The target, a bacterial DUF3224 domain-containing protein, poses a problem of mixed chemistry. Its binding site spreads across strands and loops, where nonpolar side chains lie among charged groups and exposed backbone. A binder has to cover the greasy parts while compensating any polar group it takes out of water.

Target sequence: MSVRTMAILTIFCLSTWLTASAESGKETNMNTAQSQTEPRTRAKAKITVQNSEAKPYDQTVSPALVEIRLSETFTGGIDGESPVRALQVLRDDKSACLVSAQRFSGKLGGRQGTFVLQGSETVENGKIKATWFVIPGSGTSDLSGLRGEGGFDGDFGKGSDGWLDYWFE

Starting design, an 82-residue minibinder: SSDSPIVIALIAVNGIMIVIKRNDDDPDLIDIIADGGVVTIPADDFDWVKTIKYDDDDNIVYVYVIDKDGNEKEYKVYLDDN

Predicted structure:
Amino acid sequence: MSVRTMAILTIFCLSTWLTASAESGKETNMNTAQSQTEPRTRAKAKITVQNSEAKPYDQTVSPALVEIRLSETFTGGIDGESPVRALQVLRDDKSACLVSAQRFSGKLGGRQGTFVLQGSETVENGKIKATWFVIPGSGTSDLSGLRGEGGFDGDFGKGSDGWLDYWFE
Amino acid sequence: SSDSPIVIALIAVNGIMIVIKRNDDDPDLIDIIADGGVVTIPADDFDWVKTIKYDDDDNIVYVYVIDKDGNEKEYKVYLDDN
């Protein structure tokens, strides 16, 4: 058996093309073509940031690497709280790329439970844009089996408009 | 080194972007910048940002940092309305 099967999650901080995913509706090949996926519901929320910690951990050369911890409050079709951990690659022109993980607790579309989102974010010109997806298998309670993908955008730190297109396995 | 980062931290709270960077003129100093306001501190007084508070009444951003000895310090950035 070849070890080539490690097609790993190469979803890294891809500052330039990653944001195209949020609109991939038209592309995807899906691949998989006729696997017209299961019906998806879109939930939207306003996201506000509470508490932010920033700890540089590698400043030997540019870009700097910074550990970020913050909390987010979601209001809307996604309604709850989510502590976030992120790793930031910070450039001297004040642009940045991040990867993040966060556990959401609250309601999604009226269903109570928790789930984990993995995200990739870019900051440019004071704006943040991100894509994220539900980690398969992370949903609990009424969200067991949850799958989803989406993103957010907004002014960095001020507040963002987020969405999740979700379905259940 | 000449390749060391100039911008050390980038944080935003309440719509205010906080930039922490090396001072352009003195490598032993760090600037904390918010909305046109600046406070300059010794570089040894900054290791990481613990929290940020905004006082809307007085238009002051309070930046709480941990210094390199592990002590918490408070700095004020007086924002300009221009």

All structures here are predicted, and every change in binding is computed from them rather than measured. Each mutant is made from, and compared with, the best design so far, called the template.

At the start, the binder's early loop places D3 and P5 near target S62, and I6 and V7 against target D92. In the binder's first strand, L10 meets target L90 and F156, while in its fifth strand, V49 pairs backbones with target A54.

## Mutant 1: S4D/P5F

Problem: Does S4D/P5F bring about stronger predicted binding than that of the template?

Solution: No, predicted binding weakens greatly, and the template stays. In the binder's early loop, S4 only brushes target residues Q59 to S62, whereas P5 nestles against target Q59, V61, S62 and A64. The mutant cannot be placed reliably, so its contacts are unknown. Exchanging a compact, rigid proline for a bulky aromatic ring may spoil the loop's fit, but the added negative charge could also contribute.

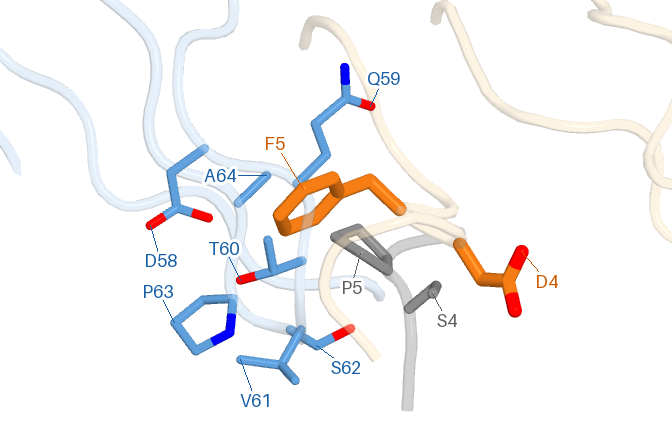
S4D/P5F is laid onto the template's pose beside target residues D58 to A64, with old side chains gray, new ones orange and target residues blue. In every panel, a dashed line is a polar contact in that particular model; the text follows the consensus of the predictions, so the two can differ.

## Mutant 2: I11G/A12S

Problem: Is the I11G/A12S mutant predicted to retain less affinity than the template?

Solution: Yes, it is predicted to retain less, and it is set aside. In the binder's first strand, I11 rests on target A54, and A12 on target F156 and G157. No dependable bound structure emerges for the mutant. Glycine removes a side chain that suits strands, and serine brings a hydroxyl to a nonpolar contact, so either mutation could be responsible.

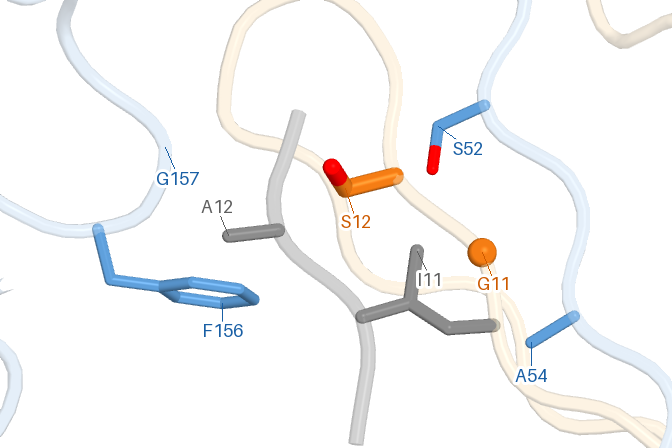
I11G/A12S is shown with target S52, A54, F156 and G157.

## Mutant 3: I8L

Problem: Is complex formation favored or disfavored by I8L?

Solution: Neither; computed binding is about the same, and the template keeps I8. Isoleucine and leucine at this first-strand position both just graze target P56, Q59, V66 and L90. Such loose contact probably cannot distinguish two nonpolar side chains of equal size.

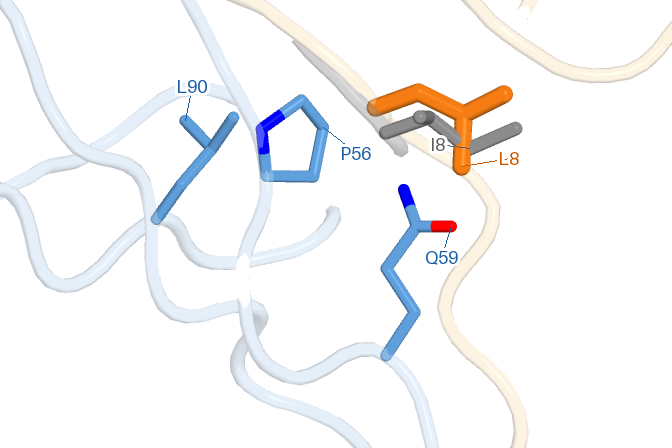
I8L is shown with target P56, Q59 and L90.

## Mutant 4: I11Y

Problem: How, does I11Y change predicted binding?

Solution: It severely erodes predicted binding, so I11 stays. The binder's isoleucine lies against target A54, while the tyrosine mutant has no trustworthy placement. A large ring with a polar tip may not fit here. Together with the glycine-containing mutant, this suggests a preference for a medium-sized aliphatic side chain, although only tyrosine is tested alone.

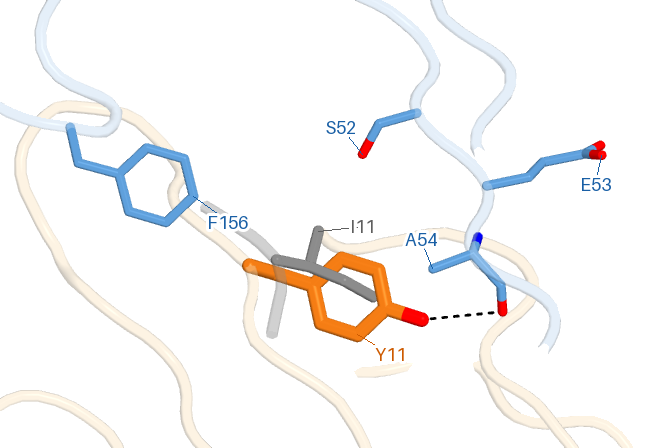
I11Y is shown with target S52, E53, A54 and F156.

## Mutant 5: P5Q

Problem: Is it true that P5Q would leave binding unaffected?

Solution: No, binding is expected to drop, and P5 is retained. Proline fits against target Q59, V61, S62 and A64, but with glutamine the binder's position becomes uncertain. This single mutation shows that position 5 matters in its own right, plausibly because the proline ring both restrains the loop and offers a compact nonpolar surface.

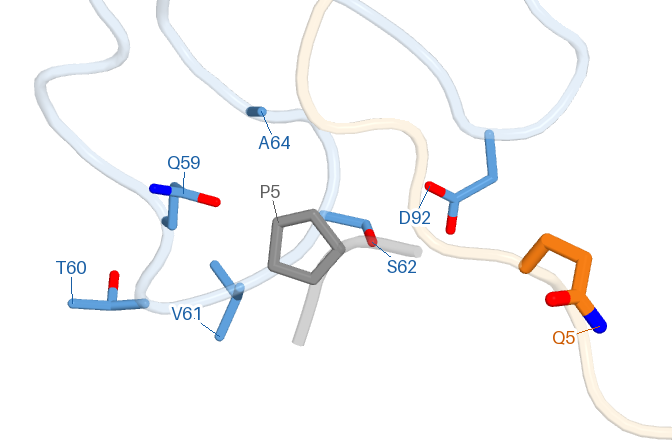
P5Q is laid onto the template's pose near target Q59, V61, S62 and A64.

## Mutant 6: D47S

Problem: Does D47S weaken the interaction between binder and target?

Solution: No, the modelled interaction is essentially unaffected, and the template is unchanged. Aspartate and serine at this fifth-strand position each make only glancing contact with target P56, so the negative charge appears to contribute little.

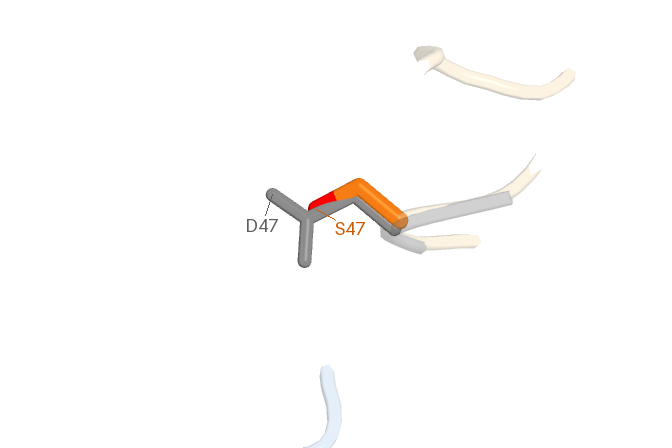
D47S is shown with no target residue near enough to be drawn.

## Mutant 7: I52T

Problem: Does I52T lead to stronger predicted binding than the template achieves?

Solution: Yes, predicted binding is much stronger, and this mutant becomes the template. In the binder's fifth strand, I52 has no lasting contact with the target, whereas T52 forms a hydrogen bond to the backbone of target S52. Threonine keeps the branched shape that suits a strand and adds a hydroxyl able to satisfy an exposed backbone group.

The effect spreads. Binder I11 shifts its packing from target A54 to target S52, the backbone of binder A12 bonds to that same serine, and binder N14 pairs backbones with target V49. The size of the gain probably reflects this wider network.

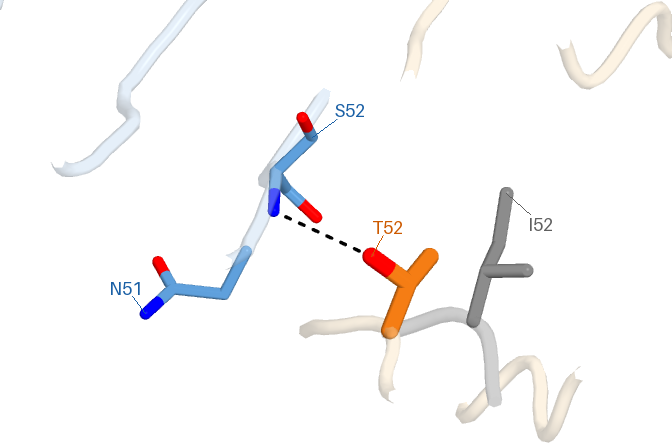
I52T is shown with target N51 and S52.

## Mutant 8: T51N

Problem: Does the T51N mutant retain less predicted affinity than the new template?

Solution: No, it is predicted to retain about the same, and T51 stays. Both side chains at this fifth-strand position merely skim target N51 and S52. Elsewhere, the mutant loses a backbone hydrogen bond between binder I16 and target G157, along with the packing of binder W48 against target E53. Not every lost contact carries a visible cost.

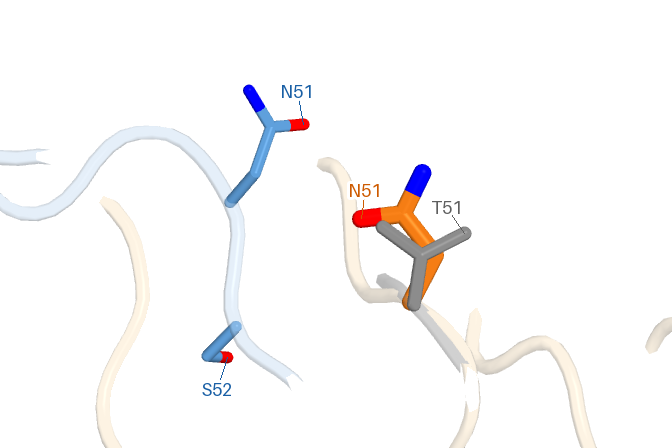
T51N is shown with target N51 and S52.

## Mutant 9: D3L/G15S

Problem: Does D3L/G15S favor or disfavor formation of the complex?

Solution: Formation is predicted to be disfavored, and neither loop mutation is kept. Binder D3 shares a backbone hydrogen bond with target S62, while L3 only brushes target T60, V61 and S62. Binder S15 preserves the backbone bond of G15 to target G157 and adds contact with target K158. The contacts point toward D3L as the cause, perhaps because leucine poorly suits this loop, but neither mutation is tested alone.

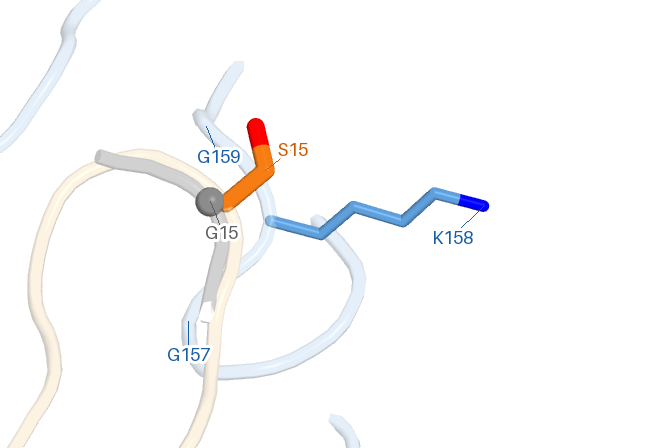
G15S is shown with target G157, K158 and G159.

## Mutant 10: M17F

Problem: In brief, what does M17F do to binding?

Solution: It sharply reduces computed binding, so M17 remains. Both residues lie against target F156 from the binder's second strand. With phenylalanine, however, hydrogen bonds disappear between binder N14 and target V49, binder I16 and target G157, and binder T52 and target S52. Flexible methionine may adapt to the target's ring, whereas a second rigid ring may push the binder out of alignment.

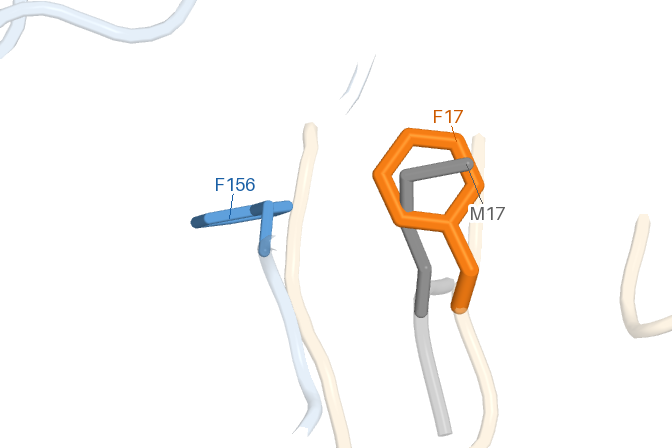
M17F is shown with target F156.

## Mutant 11: A12R/W48Y

Problem: Is it true that binding would be unchanged by A12R/W48Y?

Solution: No, predicted binding falls steeply, and the template stands. Binder R12 keeps the backbone bond of A12 to target S52, but trades packing against target F156 for contact with target I128 and a hydrogen bond to target S160. In the fifth strand, binder W48 covers target E53 and K55, while Y48 covers only the lysine.

Binder L10 also loses target F156, and binder I16 loses its bond to target G157. A long, charged arginine may disturb the nonpolar packing around target F156, although the smaller ring at binder position 48 could share the blame.

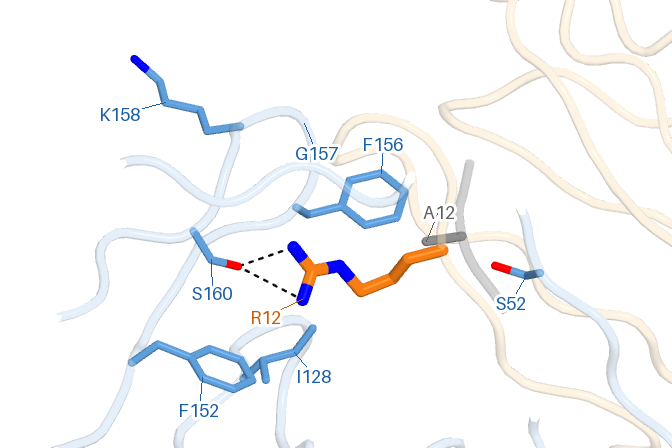
A12R is shown with target residues including S52, I128, F156 and S160.

## Mutant 12: G15D

Problem: Does G15D weaken the binder's interaction with the target?

Solution: No, the modelled interaction tightens, and G15D joins the template. In this binder loop, G15 makes a backbone hydrogen bond with target G157. D15 gives that up and only lightly touches target I47, T48, V49, G157 and G159. These contacts do not explain the gain, but the outcome shows that the loop does not require glycine here.

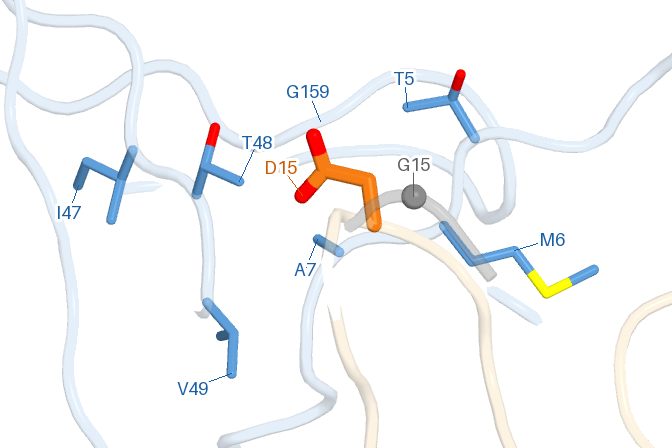
G15D is shown with target residues including I47, T48, V49 and G159.

## Mutant 13: A9L

Problem: Does A9L yield stronger predicted binding than that of the template?

Solution: No, predicted binding weakens, and A9 is kept. This first-strand alanine scarcely reaches target A54 and L90. Leucine presses against target A54, P56 and V66, but binder V49 loses its own packing against target A54. The larger side chain may act as a wedge, making new contacts at the expense of the existing fit.

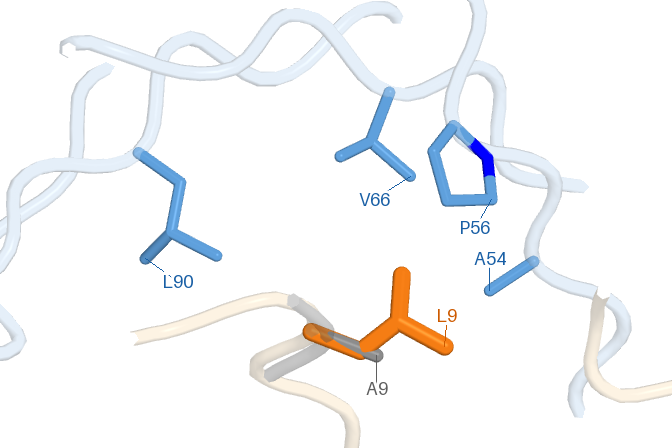
A9L is shown with target A54, P56, V66 and L90.

## Mutant 14: I6K/V19L

Problem: Is the I6K/V19L mutant expected to hold less affinity than the template?

Solution: No, it is expected to hold more, and both mutations enter the template. In the binder's early loop, K6 keeps the packing and backbone hydrogen bond that I6 makes with target D92. In the second strand, L19 rests against target K94, just as V19 does.

The unchanged contacts leave the cause open. Lysine may benefit from the nearby negative charge of target D92, although no salt bridge appears, and leucine may better cover the hydrocarbon stem of target K94. Neither mutation can be credited alone.

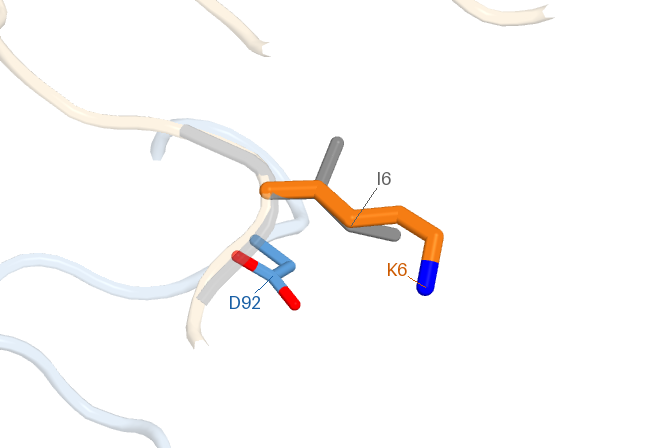
I6K is shown with target D92.

## Mutant 15: I16V/D47E

Problem: Is complex formation favored or disfavored by I16V/D47E?

Solution: Neither; predicted binding is about the same, and the template is retained. In the binder's second strand, V16 keeps the hydrogen bond of I16 to target G157, as is reasonable for a bond between backbones. In the fifth strand, E47 remains as marginal to target P56 as D47 is, consistent with the tolerance for serine there.

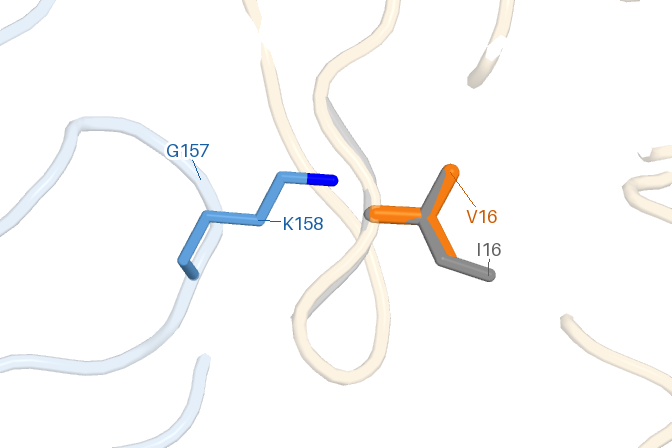
I16V is shown with target G157 and K158.

## What the target wants from a binder

The best design overall carries I6K/G15D/V19L/I52T. It is predicted to bind far better than the start, and its interface is modelled with confidence.

Final sequence: SSDSPKVIALIAVNDIMILIKRNDDDPDLIDIIADGGVVTIPADDFDWVKTTKYDDDDNIVYVYVIDKDGNEKEYKVYLDDN

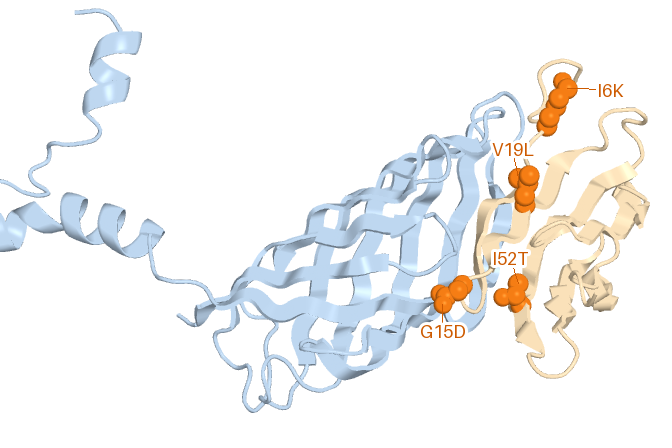
The whole final complex is shown with the target pale blue, the binder pale orange and side chains that differ from the start as orange spheres.

The predictions favor a binder that satisfies the target's exposed backbone. Binder N14 and V49 pair with target V49 and A54, respectively, and threonine at binder position 52, the largest gain in the series, bonds to the backbone of target S52. On the target's loops, binder D3 pairs with target S62, and binder I16 with target G157.

Around these bonds, the predictions favor closely fitted nonpolar side chains on the binder: proline at 5, alanine at 9, isoleucine at 11 and flexible methionine at 17. Binder V7 and L10 cover target L90, with L10 also reaching target F156, though neither is varied. Aspartate at 3, alanine at 12, tryptophan at 48 and the combination of lysine at 6 with leucine at 19 are supported only by double mutants.

Aspartate is preferred to glycine at binder position 15. In the final model it lies against target K158 and bonds to the backbone of target G159, while binder D35 forms a salt bridge with that lysine. Binder positions 8, 16, 47 and 51 tolerate the modest substitutions tried.

The predictions argue against replacing the binder's P5, or adding bulk with leucine at 9, tyrosine at 11, phenylalanine at 17 and possibly arginine at 12. On this surface, a larger side chain can gain or keep a local contact while costing the binder its fit elsewhere.